The antibody Fv described here covered a largely helical surface of GTP pyrophosphokinase from Pseudomonadota, together with an adjoining loop and the end of the chain. Acidic and basic side chains were mixed across this surface, with a few hydrophobic ones among them.

Target sequence: MVLIEMALQRALSAYMGKVDKAGMPYILHPLRLMARFTDPFEQAVSLLHDVIEDSDTTAEDLLNEGFPEFVVEVVVILSRRRGESYADFIERICLNPLARKIKLADIEDNLNVLRLASLGESDLRRVSKYHQAWKRLSTFEAGQ

Starting Fv: VH: QITLKESGPTLVKPTQTLTLTCTVSGFSVTDSSVHWIRQPPGKALEWLGVISPDGNTAYNAAFMSRLTITKDNSKNQVVLTMNNMDPVDTATYYCARTGPDTPAFAYWGQGTLVTVSS VL: DIQMTQSPSSLSASVGDRVTITCKASQDVNDWLAWYQQKPGKAPKLLIYDADDRYTGVPDRFSGSGYGTDFTFTISSLQPEDIATYFCQQSARATRTFGQGTKLEIK

Modelled complex:
């Protein structure tokens, strides 16, 4: 099975029946991210980026299904840990170029507030959080 | 209450390997990155490296050939290993953590002075 | 690496004076700049982050400003307990770099 097909199958299984804040099928979010890239590894990570965080899927499950180790590593980096502050999460993503690239696309999709019926106080706090993370990720240079 | 504490030898001979342990409490090394920073006497602070919750590391290029940072999640400890110590490596060594909303270092250990001499 | 250059290297002022310290980065660091206070034998204490934000519990006499390469740290009314060395630090790169410090003394 081709890498992108494997990732689609896992993502669909993980997100079946879930909806986003606008009430649309959640699978549409990783599909929009995947469509921003042409590289198969970037596409696979886009599809899988939330499966550990948002389902019972583990890194071991992904390895056993035959995903390349470096793809699984990036998915793990993109998965926020219990007890981890959002700022700490963004800092460790900054250290991996592929994770950073995918997270920027993720934040940009989440910042599309036009899909929302209204903007409440919690939406504005979320937008502020995402804008600060976007600024960090887009201006950070790993250079050494 | 978030705390970090450095421990290890205070005297090391040239060419020997330094091993320092940072023991943290009030947070888990599986939730936050821990950084190592040193300060030679009377000189500026120097960032050495970081270990993230997932075990990934980044190092200052000036030290990366002889520097390793590891951690023990069960003991809530981060370990700095620096090979081939030289008298110019005499410094106070700190472990530190960033603040909740900033990449700046809000939490520091008390520091441990390591002297490198024959 | 980004070089951080502070001036002055030392400063003597009276209680109640306004104190200003500058920090210049060799490359653009946006607002990823922090200021620390360090007293002898102690670890640095974070005062200012993101160039102009006071950290929790820091008195409002401490302030910062700047963007890009030129930054300023100000103590609006010097107190006796402010005797310390002050450092800037950039976090725009993985390798953080620190200024050489400004030693502040009371006349």

All structures were computed, and every outcome reflects a prediction about the interface rather than a measured affinity. Binder residues are marked HC (heavy chain) or LC (light chain) and numbered sequentially along each chain, while unmarked residues belong to the target. Each design was built on the best one so far, called the parent, and compared with it.

The first design made the change HC P53D in CDR-H2, where the proline had rested against R92. It was predicted to weaken binding greatly. No reliable complex emerged, so there were no new contacts to examine. An aspartate beside an arginine might look attractive, but the loop may have depended on proline's rigidity, and it already carried a negative charge at HC D54.

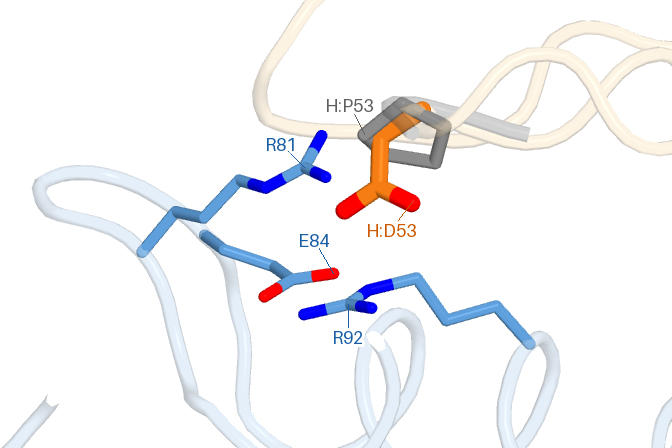
HC P53D is shown with target R81, E84 and R92, with the old side chain gray, the new one orange and the target's residues blue. The close-ups each come from a single predicted structure, whose polar contacts are dashed; the text follows the consensus of the predictions, so the two can differ.

The next design paired HC S32N in CDR-H1 with HC D101L in CDR-H3. The serine had hydrogen-bonded to D88, and the aspartate had only grazed A87. Together the changes were predicted to weaken binding severely, and the Fv could not be placed with confidence. A disturbed bond to D88 was one possible cause, although neither change was tested alone.

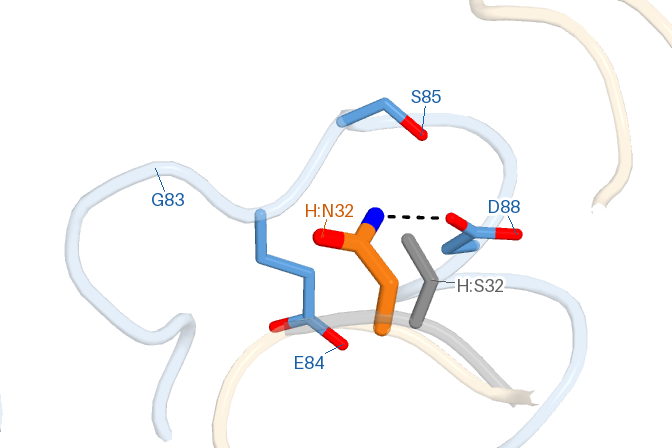
HC S32N is shown with target G83, E84, S85 and D88.

HC D31L replaced a CDR-H1 aspartate that had lain against G83 in the target's loop. This change was predicted to strengthen binding greatly, and the design became the parent. The leucine packed against R81, G83 and E84. Elsewhere, HC T30 gained a backbone hydrogen bond to R81, HC V50 met L95 and LC A94 met F140, while HC S52 lost its contact with R92. Leucine probably suited the loop because it could cover the nonpolar stems of arginine and glutamate without putting a negative charge near E84.

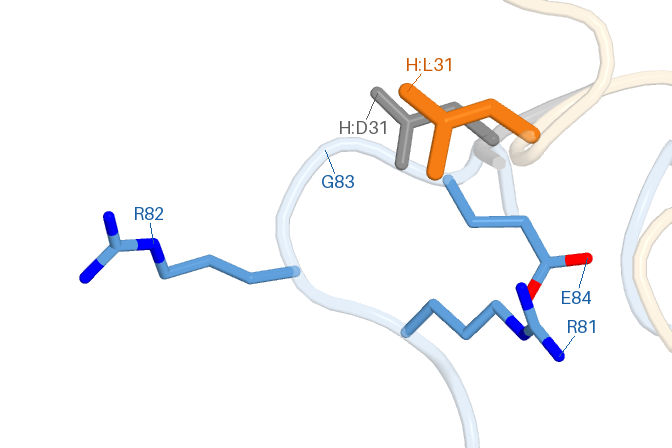
HC D31L is shown beside target R81, R82, G83 and E84.

HC A58V in CDR-H2 was then combined with LC R96H in CDR-L3. The alanine had brushed L95, and the arginine had formed a salt bridge with E91 while lying close to the similarly charged R136. The pair was predicted to weaken binding. Valine packed against L95, but histidine held no lasting contact, and LC A94 came away from F140. The bridge to E91 was probably worth more than the added packing and any relief of repulsion.

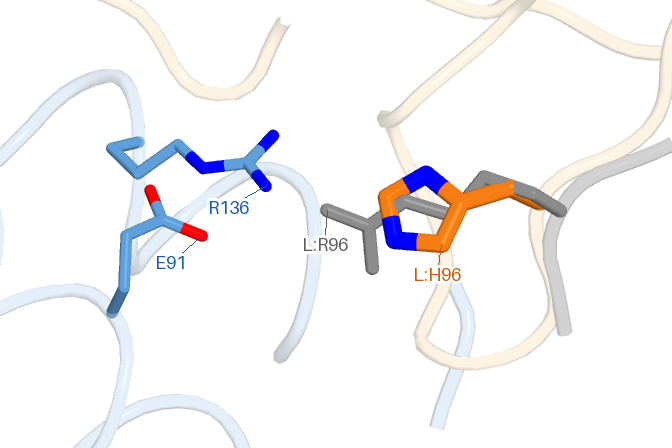
LC R96H is shown with target E91 and R136.

Another design joined HC N56D in CDR-H2 to LC W32F in CDR-L1. The asparagine had made slight contact with E73, I77 and L95, while the tryptophan had lain against K135 and R136 and hydrogen-bonded to T139. Predicted to strengthen binding, both changes passed into the new parent. The aspartate packed against L95, and the phenylalanine against K135, R136 and T139. HC D54 also reached I77, and LC N30 reached K135. The smaller ring may have let the surfaces settle together, but the credit could not be divided between the changes.

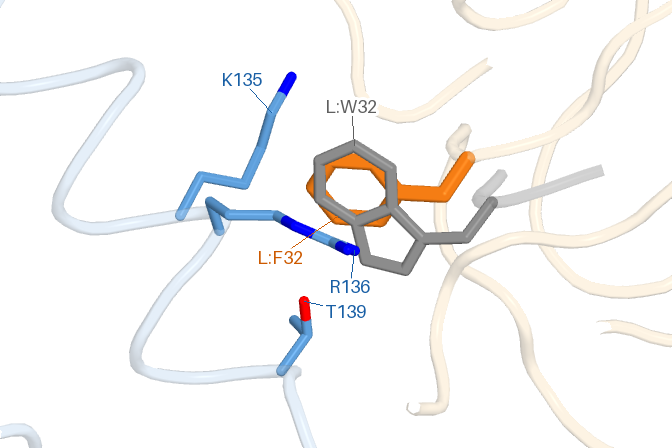
LC W32F is shown with target K135, R136 and T139.

HC S32R altered the serine bonded to D88, and the accompanying LC D50S replaced a CDR-L2 aspartate that had just reached Q132. This combination was predicted to weaken binding. The new arginine did form a salt bridge with D88, but HC R97 lost its own bridge to that residue. LC R93 also shifted from E141 to G143, and the new LC serine found no stable partner. The two HC arginines may have competed for one carboxylate, so that an apparent gain was only an exchange.

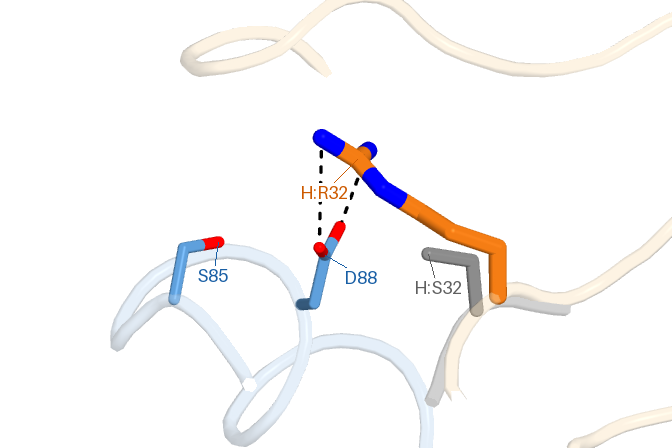
HC S32R is shown with target S85 and D88.

Two tyrosines were introduced together, by HC S33Y in CDR-H1 and LC D31Y in CDR-L1. The serine had lightly touched R92, and the aspartate had formed a salt bridge with K135. The changes were predicted to weaken binding sharply, leaving no dependable model of the complex. Crowding near R92, loss of the charge pair with K135, or both could have been responsible.

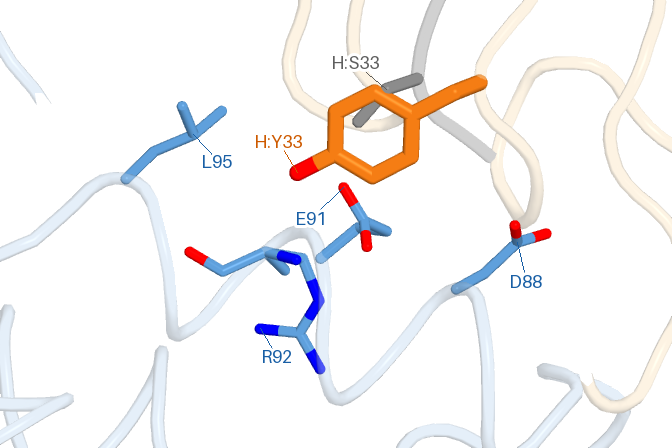
HC S33Y is shown with target D88, E91, R92 and L95.

LC N30G in CDR-L1 came with LC A92G in CDR-L3. The asparagine had packed against K135, and the alanine had skimmed R136, T139, F140 and E141. Removing these side chains was predicted to weaken binding. LC G92 kept the same faint contacts, but LC G30 no longer engaged the target, and LC F32 lost T139, although HC M64 picked up Q144. Less packing and more flexible loops offered a plausible explanation.

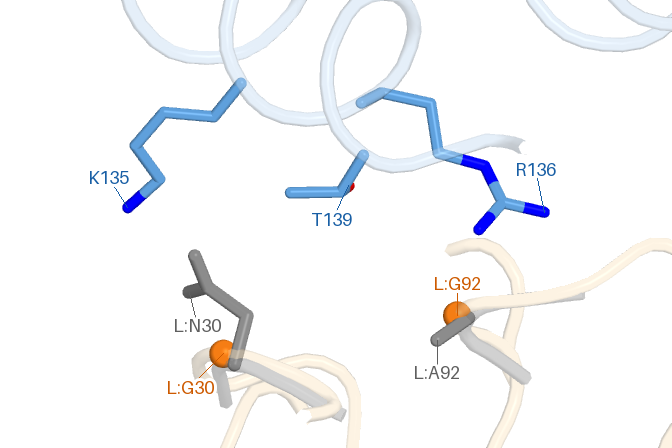
LC A92G and LC N30G are shown with target K135, R136 and T139.

HC T57K changed a CDR-H2 threonine that had made no consistent contact with the target. Predicted binding stayed about the same, and the parent was retained. The lysine made no consistent contact either, which probably explained why its added charge mattered so little.

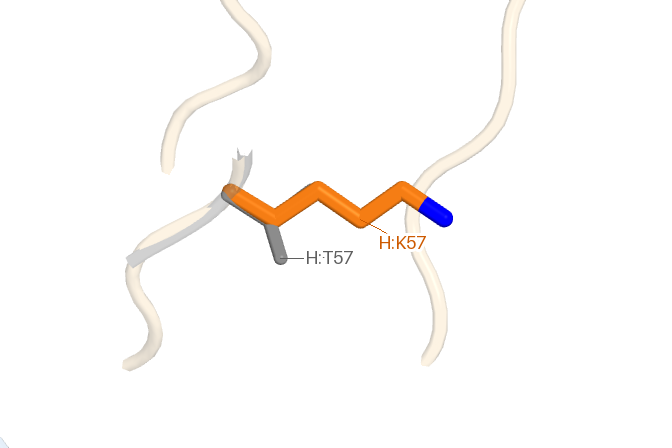
HC T57K is shown with no target residue close enough to be drawn.

In CDR-L3, LC T95Q lengthened a side chain that had grazed Q144. It was predicted to leave binding essentially unchanged and was not kept. The glutamine had no regular partner, while HC M64 packed against Q144. The threonine's contact had apparently contributed little.

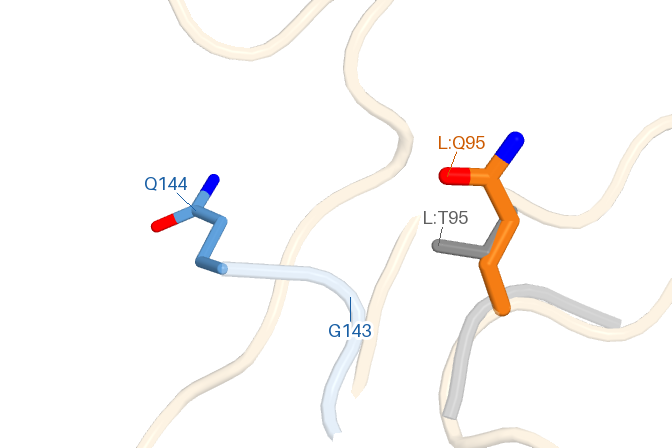
LC T95Q is shown with target G143 and Q144.

LC S91L, in the same loop, replaced a serine that had made a backbone hydrogen bond to R136. The change was predicted neither to strengthen nor to weaken binding appreciably, so the parent stood. Leucine preserved the bond, as one might expect of a main-chain interaction. HC T98 gained a hydrogen bond to D88 and HC P103 met E91, but these additions brought no clear benefit.

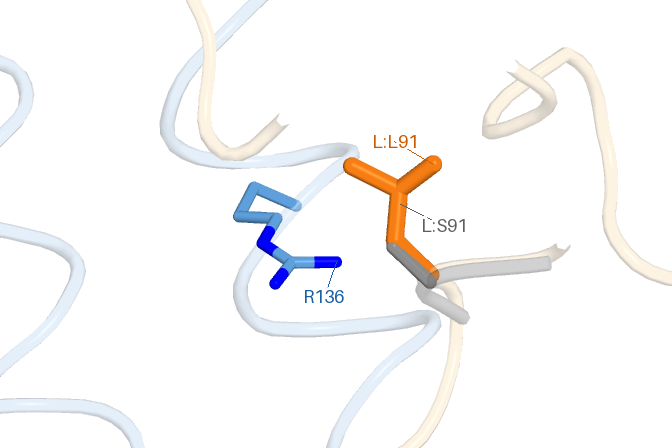
LC S91L is shown with target R136.

HC P53Q and HC P103Q exchanged prolines in CDR-H2 and CDR-H3 that had rested on R92 and R136, respectively. The result was predicted to weaken binding by a wide margin. Both glutamines kept those partners. HC Q53 also hydrogen-bonded to E84 and the backbone of D88, and HC Q103 to E91, with further hydrogen bonds appearing elsewhere. However, packing was lost between HC L31 and E84, HC V50 and L95, and HC D54 and I77. The prolines may have held their loops in favorable shapes, and the new polar bonds may not have repaid the cost of displacing water.

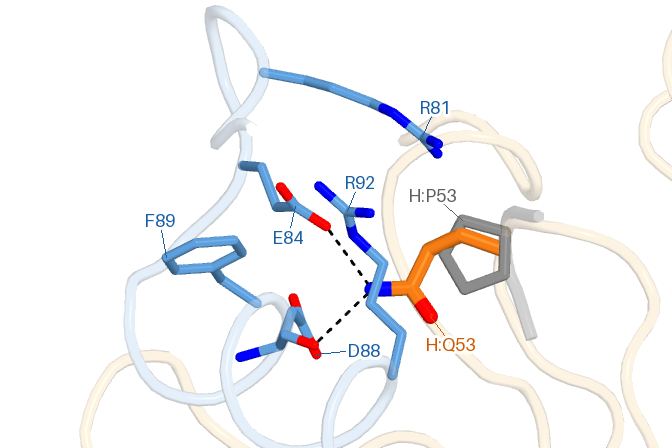
HC P53Q is shown with target R81, E84, D88, F89 and R92.

HC T57K reappeared alongside LC R93I in CDR-L3. The threonine had lacked a steady partner, whereas the arginine had packed against E141 and formed a salt bridge with it. These changes were predicted to strengthen binding, and both were carried forward. The lysine still did not engage the target, and the isoleucine lay against G143. Because HC T57K alone had been neutral on the same parent, LC R93I probably supplied the gain. A compact nonpolar side chain may have fitted the target's tail better than a flexible arginine.

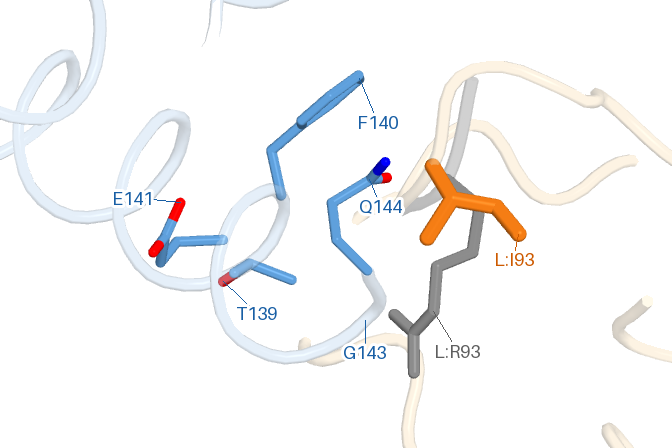
LC R93I is shown with target T139, F140, E141, G143 and Q144.

HC L31K and LC F32E put a charge into the first CDR of each chain. The leucine had covered R81, G83 and E84, and the phenylalanine had covered K135, R136 and T139. This pairing was predicted to weaken binding greatly, and no trustworthy arrangement of the complex was found. Although each new residue had an opposite charge nearby, one or both sites probably depended on nonpolar packing.

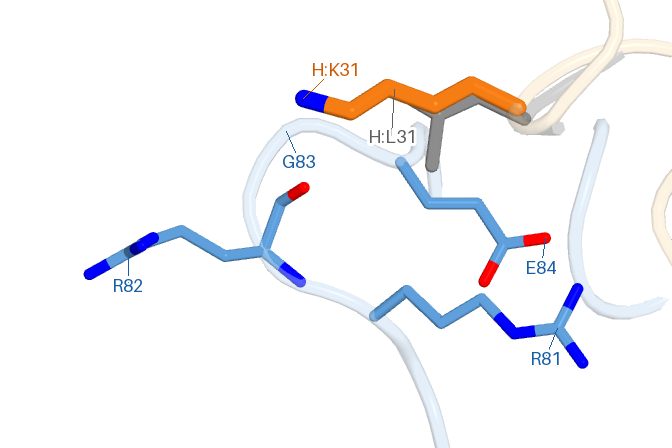
HC L31K is shown laid onto the parent's pose, with target R81, R82, G83 and E84.

The best design overall carried HC D31L, HC N56D, HC T57K, LC W32F and LC R93I. Together these were predicted to strengthen binding greatly over the starting Fv, and the interface was modelled with confidence.

Final Fv: VH: QITLKESGPTLVKPTQTLTLTCTVSGFSVTLSSVHWIRQPPGKALEWLGVISPDGDKAYNAAFMSRLTITKDNSKNQVVLTMNNMDPVDTATYYCARTGPDTPAFAYWGQGTLVTVSS VL: DIQMTQSPSSLSASVGDRVTITCKASQDVNDFLAWYQQKPGKAPKLLIYDADDRYTGVPDRFSGSGYGTDFTFTISSLQPEDIATYFCQQSAIATRTFGQGTKLEIK

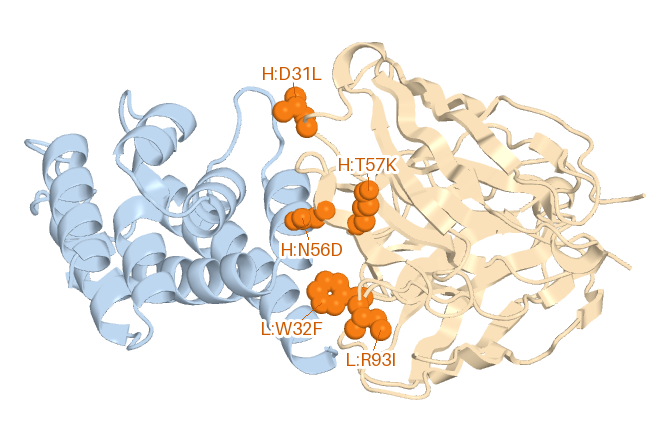
The whole final complex is shown with the target pale blue, the binder pale orange and the side chains that differ from the start as orange spheres.

On this charged target, the predictions favored nonpolar side chains at several key positions: leucine at HC 31 against the R81 to E84 loop, phenylalanine at LC 32 over K135, R136 and T139, and isoleucine at LC 93 beside G143. HC V50 and HC D56 packed against L95, and LC A94 against F140. The favored designs also kept their charge pairs, namely HC D54 with R81 and R92, HC R97 with D88, LC R96 with E91 and LC D31 with K135. They retained prolines at HC 53 and HC 103 and a small hydrogen-bonding serine at HC 32, whereas HC 57, LC 91 and LC 95 tolerated the replacements tried.

The predictions argued against charges at the HC 31 and LC 32 packing sites, a second arginine competing for D88, tyrosines at HC 33 and LC 31, glycines at LC 30 and LC 92, and trading prolines for polar side chains. Most of these warnings came from paired changes, so they applied more firmly to the combinations than to any single position.